# An antibody interface with a glutaredoxin family protein

The target is a glutaredoxin family protein from Chloroflexota.

Target sequence: MSREVTLYTRSDCGLCNEAIEELWMLRGSLGFTLVSRNVDDDPALIERYNDVVPVIAVGDHVVAHAPIDFTNLRDALSAALG

Starting antibody Fv, numbered sequentially along each chain: VH: DVQLQESGPSLVKPSQTLSLTCSVTGDSVADSFWSWIRKFPGNRLEYMGYVALFGITLYNPSLKSRISITRDTSKNQYYLDLNSVTTEDTATYYCANLFPAYWGQGTLVTVSA VL: DIVLTQSPATLSVTPGNSVSLSCRASQSIGTKLHWYQQKSHESPRLLIKYASELESGIPSRFSGSGSGTDFTLSINSVETEDFGMYFCQQSFRSNKTFGGGTKLEIK

A model of the two together, with the target as the first chain:
């Protein structure tokens, strides 16, 4: 089973820079593959995640969204990845 | 075993664009963060910005109107373009990864008429 | 901008003695503070990441501590190869910054 974490982003997004940096650092220790999707490319994603970008998800489970508390991100991701 | 190597001109005239190349071996340019950092005379370091996975960029606000960092994943290279340079842009330029455990050797660029 | 103030600007030490270098941030940065060494004619070398994590291949005589605004790099029993410049760097915000450096020199 792929252990995949999705970062939903928007162009020109400073909070998205912080999120991708944190996720990239955690990737080795938690053992996941990071992927990104720009919400502006998909009307369904805009509808679902309007005004909460960046969003960090494992499958359909949203682990965090803006405003993100990075102090708990490792534990939340570990729980969601199983 | 990541290695980075800067290349480009050592002398640039004021008002021109400073263009540098970083060649990367031991890792894919597509899959990580790739930074430019410069060191001025007098030992002051400045983080200039990065280009990262998914094509995401970050630029130092003080440079935002003049800087572009791009990549070519087929050549495993990334680039710095700094427009409208002045003598105050004279520095040693380094390519590096995000938390740089890996730095290039650095290249001195002098901006002079 | 988050300003990192390093002190002292120059620190003279006899090899074998221990030293501590200070880096202070103008606002809390948690533990997102990293330490680098740069010797003459060399590129910077990462020593400590995230305030206290020793980078692979760095001698155990180096250690880091602190959180929030006050950070310390300690070198236990300085060796002659340790002389050079030391910089701190923060990664808390998108505008990443370096301290002004501390020069470690032989007494």
């Amino acid at each position: 089973m792929s252990r995949e974490v999705t970062l939903y982003t928007r162009s020109d997004c400073g909070l998205c820079n912080e999120a991708i940096e944190e996720l990239w650092m955690l990737r080795g220790s938690l053992g996941f593959t990071l992927v990104s999707r720009n919400v502006d490319d998909d009307p369904a994603l805009i509808e679902r995640y309007n005004d909460v970008v960046p969003v960090i998800a494992v499958g359909d489970h949203v682990v965090a969204h803006a405003p993100i508390d990075f102090t708990n991100l490792r534990d939340a991701l570990s729980a969601a990845l199983g | 075993d990541v290695q980075l190597q800067e290349s480009g001109p050592s002398l640039v005239k004021p008002s021109q664009t400073l263009s540098l190349t970083c060649s990367v071996t031991g890792d894919s340019v597509a899959d990580s963060f790739w930074s430019w950092i410069r060191k001025f005379p007098g030992n002051r370091l400045e983080y200039m910005g990065y280009v990262a996975l998914f094509g995401i960029t970050l630029y130092n606000p003080s440079l935002k109107s003049r800087i572009s960092i791009t990549r070519d994943t087929s050549k495993n290279q990334y680039y710095l373009d700094l427009n409208s340079v002045t003598t105050e842009d004279t520095a040693t330029y380094y390519c590096a990864n995000l938390f740089p455990a890996y730095w290039g050797q650095g290249t001195l660029v002098t901006v002079s008429a | 901008d988050i300003v990192l103030t390093q002190s002292p600007a120059t620190l003279s030490v006899t090899p074998g003695n221990s030293v501590s270098l200070s880096c202070r941030a103008s606002q809390s940065i948690g533990t997102k503070l990293h330490w680098y060494q740069q010797k003459s004619h060399e590129s910077p070398r990462l020593l400590i990441k995230y305030a206290s994590e020793l980078e692979s291949g760095i001698p155990s005589r180096f250690s880091g501590s602190g959180s929030g605004t006050d950070f310390t790099l300690s070198i236990n029993s300085v060796e002659t190869e340790d002389f050079g410049m030391y910089f701190c760097q923060q990664s808390f915000r998108s505008n990443k910054t370096f301290g002004g450096g501390t020069k470690l020199e032989i007494k």

All structures and outcomes described here come from computation, and none has been measured in an experiment.

## CDR-H1 and its neighbours on the helical face

Would you agree that H:F33V+H:I56L+H:F99Y makes a better binder than the starting design? (H: and L: mark the antibody's heavy and light chains, and target residues have no prefix.) The prediction disagrees: it binds far worse.

H:F33 lies against I20, E21 and W24 on the target's helical face, while the smaller valine reaches only W24. H:L56 settles against I20, and H:Y99 keeps the old contact with M25. Losing the ring at H:33 is the likeliest cause, though the combined mutations leave that uncertain. The starting design remains the incumbent, the best so far, on which each new trial is built.

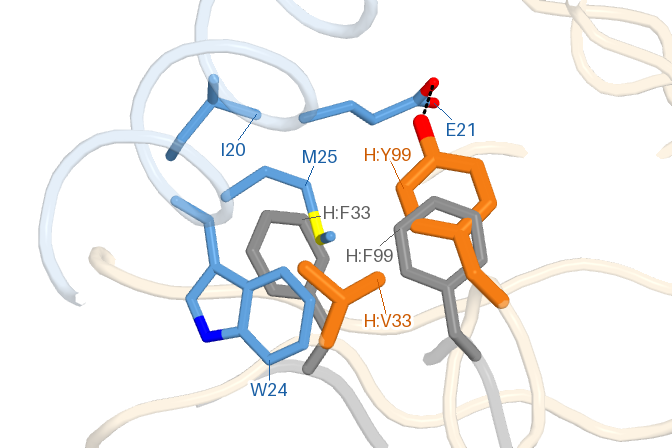
H:F33V and H:F99Y near I20, E21, W24 and M25, with old side chains in gray, new ones in orange and target residues in blue. Only one of the repeated predictions is pictured each time, with dashes for its possible hydrogen bonds; the description keeps to bonds found in a majority of the models.

Is binding preserved, improved or reduced following H:Y50F+H:F54L? It is predicted to be greatly reduced.

In the incumbent, H:Y50 hydrogen bonds to N17 and E21, and H:F54 covers I20, L34, V35 and S36. The variant cannot be placed reliably on the target, so its contacts are unknown. Chemistry suggests possible costs: phenylalanine lacks tyrosine's hydrogen-bonding hydroxyl, and leucine offers less surface than a ring.

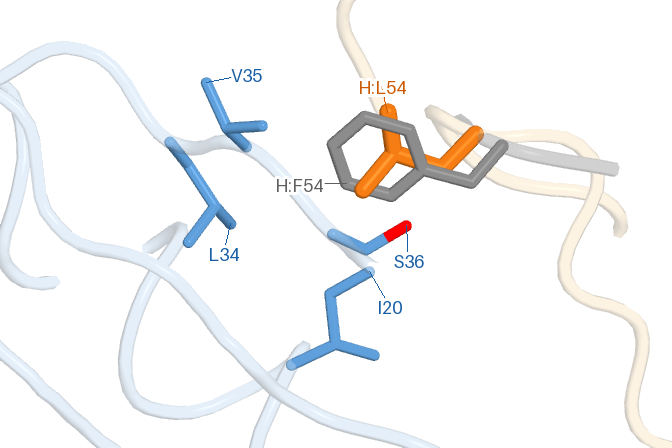
H:F54L beside target residues I20, L34, V35 and S36.

Would the antibody hold the target more firmly with H:F33Y alone? No, the modelled hold is weaker.

The tyrosine keeps E21 and W24 and adds a hydrogen bond to the E21 backbone, while H:D31 comes against W24. However, H:33 no longer packs against I20, and H:Y50 loses its hydrogen bonds to N17 and E21, along with its packing against E21. The added hydroxyl appears to disturb more than it contributes, so judge a new bond together with what changes around it.

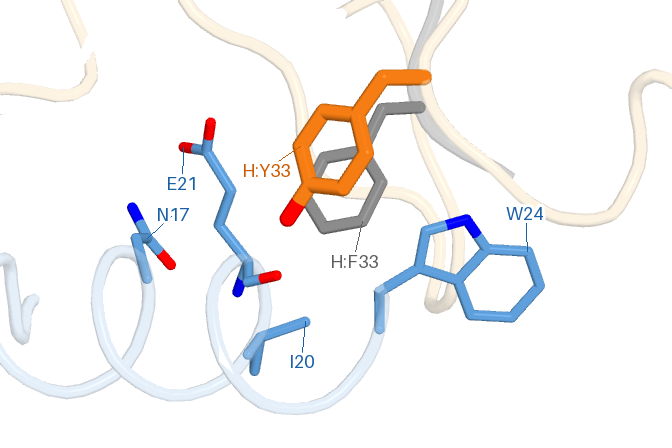
H:F33Y with target residues N17, I20, E21 and W24.

Suppose someone claims that H:S32R+H:F33Y+L:Y50F beats the incumbent: do you agree? The computation does not, and predicts far worse binding.

No dependable bound arrangement emerges. In the incumbent, H:S32 touches W24 and L:Y50 rests against M25. H:F33Y is already unfavorable alone, and a bulky arginine beside W24 may add to the trouble, but its effect cannot be separated from that of the light-chain mutation.

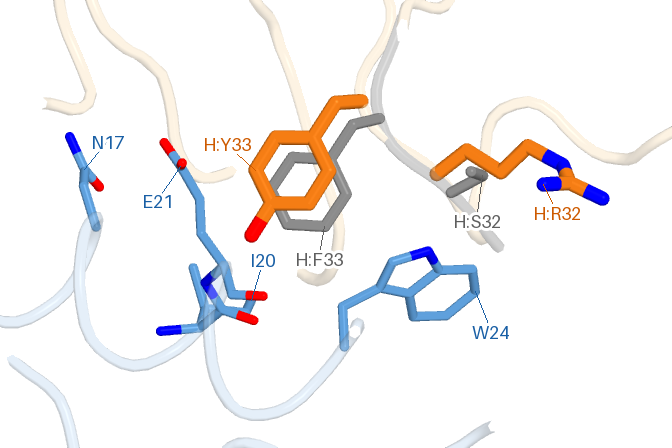
H:F33Y and H:S32R near target residues N17, I20, E21 and W24.

Does H:F33T+L:F92K preserve, improve or reduce binding? It sharply reduces predicted binding.

Here too the complex is too uncertain to show new contacts. L:F92 only grazes E18 in the incumbent, whereas H:F33 sits on I20, E21 and W24. Suspicion therefore falls mainly on the small, polar threonine, which is unlikely to cover the same surface.

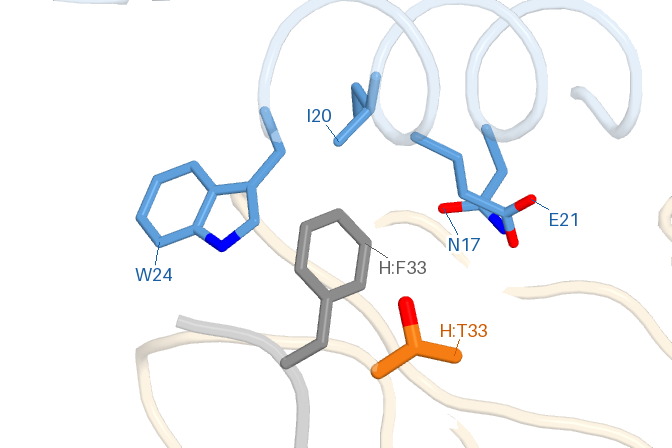
H:F33T with target residues N17, I20, E21 and W24.

If the antibody carried H:F33M, would it grip more firmly? No, it is expected to grip less firmly.

Methionine is hydrophobic and still reaches E21 and W24, but it misses I20, and H:L53 slips off I20 as well. Valine, tyrosine and methionine at H:33 all give up I20, which suggests that phenylalanine suits this site by spanning from I20 to W24.

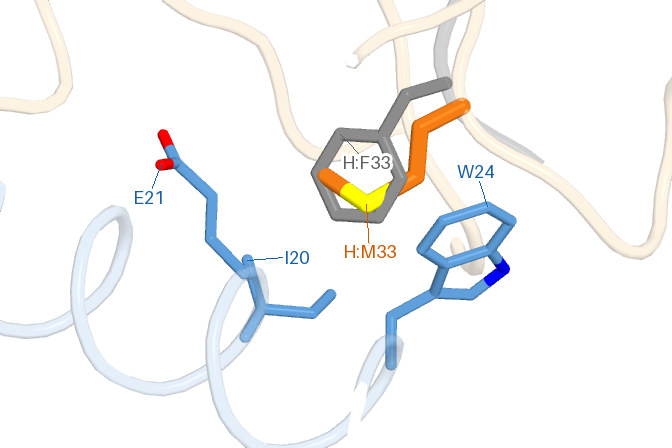
H:F33M beside target residues I20, E21 and W24.

## CDR-H2 between the helix and the strands

Is it fair to call H:Y50N+L:K96N a better binder than the incumbent? No, its predicted binding is far worse.

H:N50 still hydrogen bonds to N17 but no longer reaches E21. L:K96 forms a salt bridge with that same glutamate, and the short, neutral asparagine replacing it finds no lasting partner. The backbone hydrogen bond between H:T57 and N17 also disappears. New packing of H:D31 on W24 and H:I56 on T9 apparently cannot compensate for stripping E21 of its polar partners.

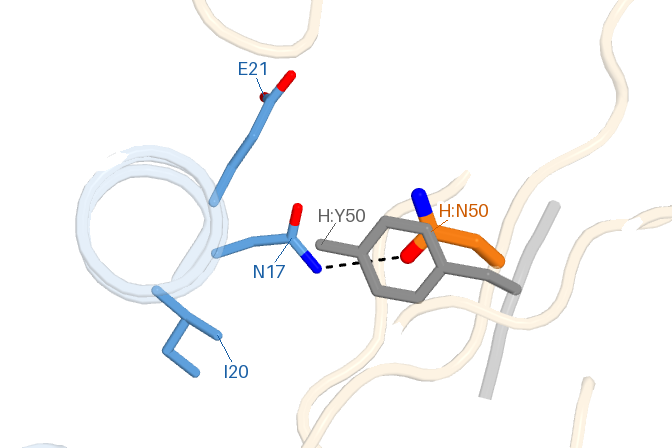
H:Y50N with target residues N17, I20 and E21.

After H:I56M, is binding the same, stronger or weaker? It is predicted to be stronger, and this variant becomes the incumbent.

Isoleucine only brushes N17 and I20, whereas methionine packs against C16, N17 and I20. Because the mutation comes alone, the gain belongs to it. The longer, unbranched side chain probably bends into a stretch of helical surface that isoleucine cannot fill.

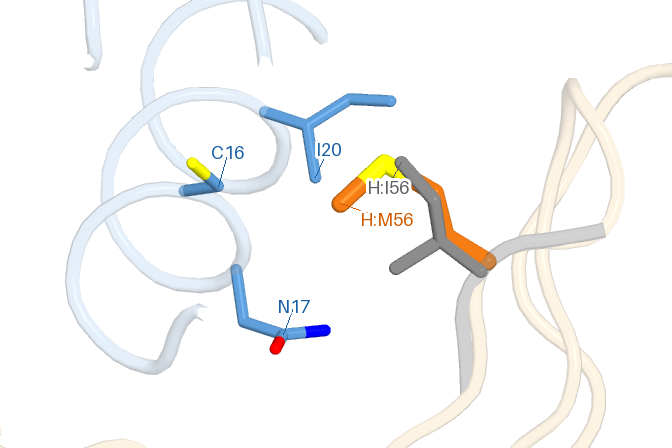
H:I56M beside target residues C16, N17 and I20.

Would adding H:Y50I+H:L58A tighten the hold on the target? No, the computed hold is much looser.

H:I50 scarcely meets E21, and its side chain cannot make tyrosine's hydrogen bonds. H:A58 still touches N17, but H:M56 loses N17 and H:F54 loses I20. L:S94 gains packing against G14 and E18 and a backbone hydrogen bond with E18. Those gains seem too small to offset a loosened CDR-H2.

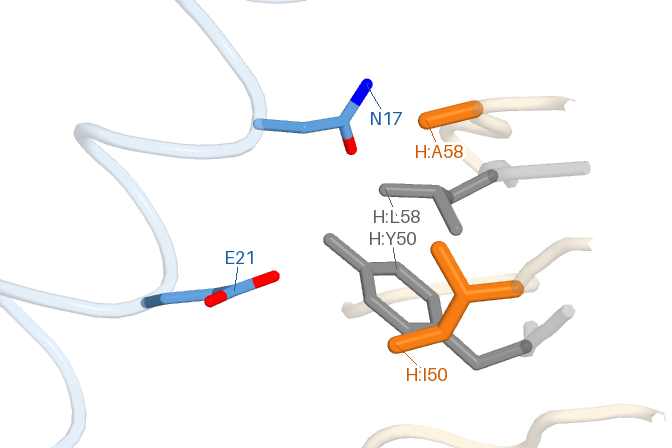
H:Y50I and H:L58A near target residues N17 and E21.

Would you accept that H:F54D+H:L58F+L:T31S binds better than the incumbent? The prediction puts them about equal, so the incumbent stays.

Aspartate at H:54 keeps S36 but gives up I20, L34 and V35. H:F58 packs against N17 as leucine does, and L:31 makes no persistent contact either way. Meanwhile H:L53 gains L34, H:M56 gains T9, and H:K64 forms a salt bridge with D12. Losses and gains plausibly cancel.

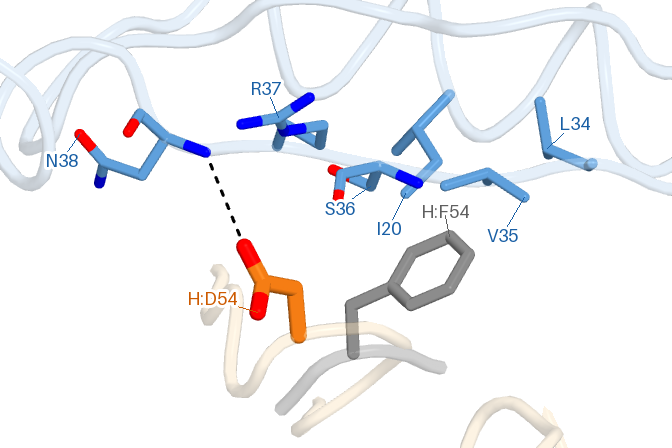
H:F54D with target residues I20, L34, V35, S36, R37 and N38.

Is binding maintained, raised or lowered by H:F54M+H:L58K? In the model it is lowered a great deal.

H:M54 retains only S36, and H:K58 still lies against N17. The previous trial sheds the same packing at H:54 with little net effect, so that loss alone does not explain the result. The lysine's charge may be poorly accommodated, and the compensating contacts of that trial do not appear here.

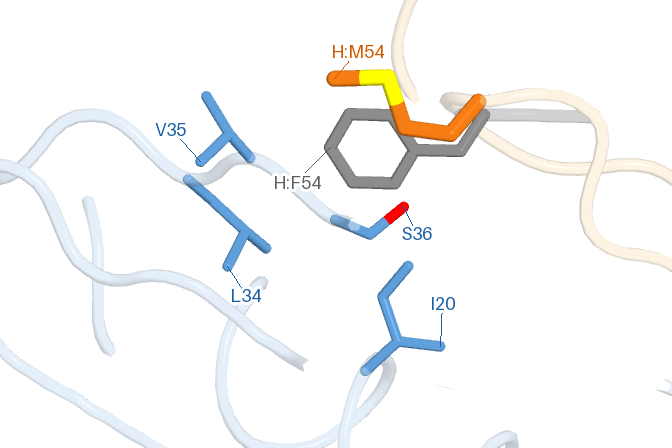
H:F54M beside target residues I20, L34, V35 and S36.

With H:L53F+H:F54D+H:L58F, would the antibody hold on more firmly? Yes, the predicted hold is firmer, and all three mutations join H:I56M in the incumbent.

H:F53 keeps leucine's contacts with I20 and W24 and extends to L34 and S36, bridging helix and strand. H:D54 touches S36 and now hydrogen bonds to it, while H:F58 stays on N17. H:M56 picks up T9, H:K64 pairs with D12, and L:S94 hydrogen bonds to E21.

The earlier variant with H:F54D+H:L58F only ties, which points to H:L53F, although that variant also carries L:T31S. The ring at H:53 probably takes over hydrophobic surface vacated by H:54, leaving aspartate to engage the serine.

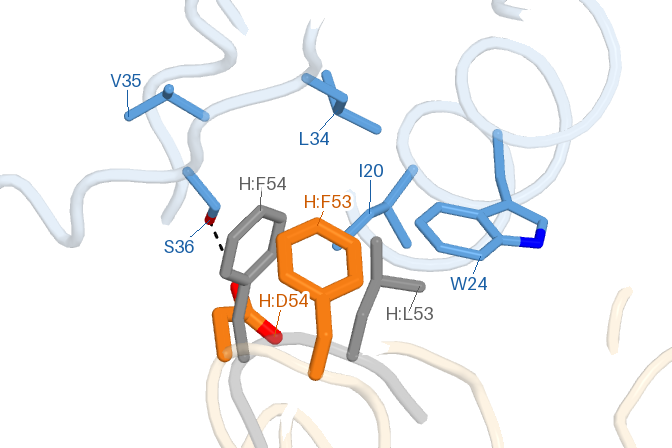
H:L53F and H:F54D with target residues I20, W24, L34, V35 and S36.

## The loops around E21 and W24

Do you agree that L:K96R improves on the incumbent? The computation finds them about equal in binding, and lysine is retained.

Arginine forms a salt bridge with E21 just as lysine does. This suggests that the position needs a positive charge on a long side chain, with the exact shape mattering less.

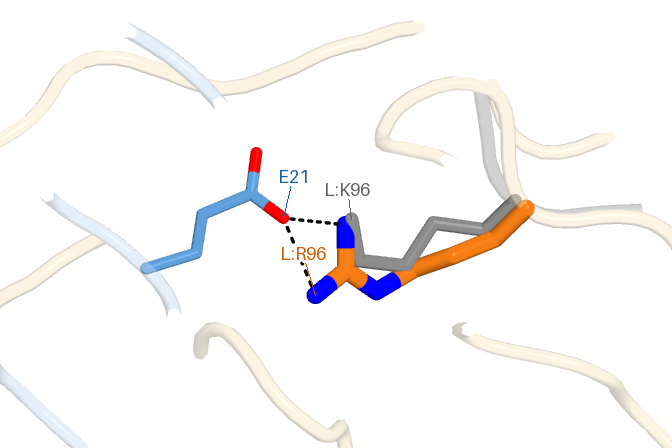
L:K96R beside target residue E21.

Is binding preserved, improved or reduced by H:S32E+H:P100E? It is predicted to improve, and both mutations enter the incumbent.

The glutamates' own contacts do not explain this. H:E32 touches W24 more lightly than serine does, and H:100 has no stable target contact before or after. The visible gain is at H:F99, which now packs against E21 and W24 as well as M25. Replacing the neighbouring proline may let CDR-H3 settle closer, but neither mutation is tested alone.

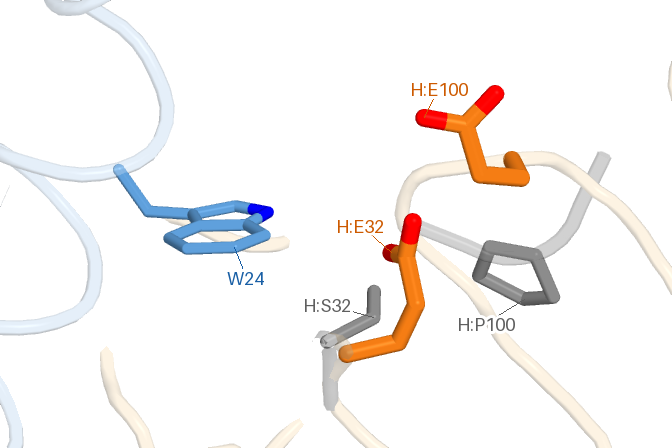
H:S32E and H:P100E shown with target residue W24.

Would H:Y50A+L:S94P give a firmer grip? No, the expected grip is weaker, and the incumbent stands.

Alanine at H:50 loses touch with the target, taking away the hydrogen bonds to N17 and E21. Proline at L:94 packs against N17 and E18 but gives up serine's hydrogen bond to E21. Each mutation removes a polar partner from E21, and the added packing seems a poor exchange.

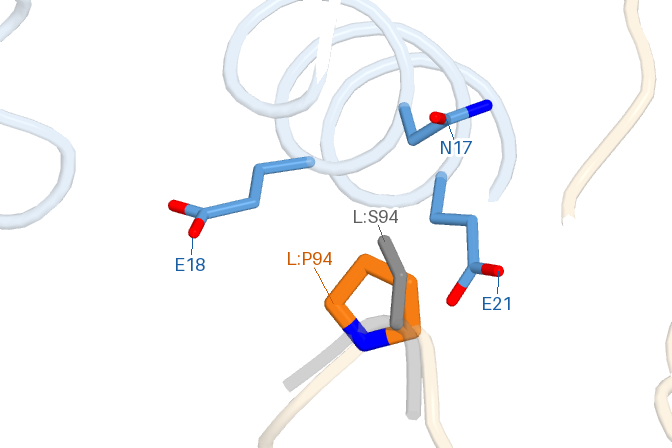
L:S94P with target residues N17, E18 and E21.

## The interface as a whole

The best design overall carries H:S32E+H:L53F+H:F54D+H:I56M+H:L58F+H:P100E. It is predicted to bind far better than the starting design, and its interface is modelled with confidence.

Final sequence: VH: DVQLQESGPSLVKPSQTLSLTCSVTGDSVADEFWSWIRKFPGNRLEYMGYVAFDGMTFYNPSLKSRISITRDTSKNQYYLDLNSVTTEDTATYYCANLFEAYWGQGTLVTVSA VL: DIVLTQSPATLSVTPGNSVSLSCRASQSIGTKLHWYQQKSHESPRLLIKYASELESGIPSRFSGSGSGTDFTLSINSVETEDFGMYFCQQSFRSNKTFGGGTKLEIK

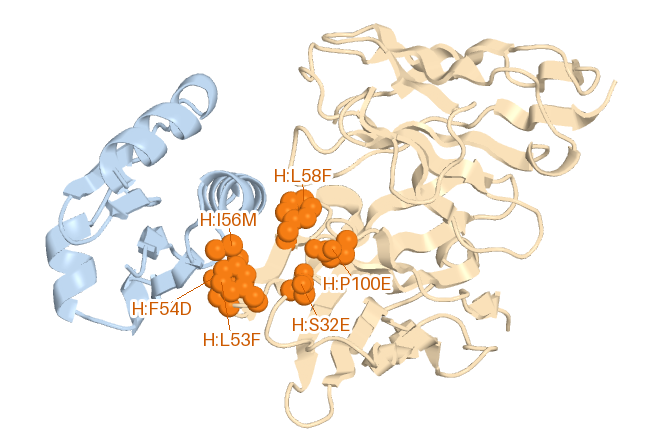
The final complex, with the target in pale blue, the antibody in pale orange and side chains that differ from the start as orange spheres.

The predictions favor a binder that covers I20, W24 and M25 with large hydrophobic side chains. That means phenylalanine at H:33 and H:99, another at H:53 to reach across to L34, and the ring of L:Y50 against M25. A flexible methionine at H:56 fits among T9, C16, N17 and I20. Aspartate at H:54 suits S36 when accompanied by phenylalanines at H:53 and H:58. Glutamates at H:32 and H:100 are favored as a pair, perhaps indirectly.

They also favor giving the helix's polar residues matching partners. E21 takes hydrogen bonds from H:Y50 and L:S94 and a salt bridge from lysine or arginine at L:96. N17 bonds with H:Y50 and H:T57, while L:K32 and L:R93 pair with E22 and E18 respectively.

The predictions argue against replacing H:F33, even with tyrosine or methionine, and against combining methionine at H:54 with lysine at H:58. Every variant lacking H:Y50 also fares worse, though each carries another mutation. On this target, avoid gaining new contacts at the cost of uncovering I20 or taking polar partners from E21.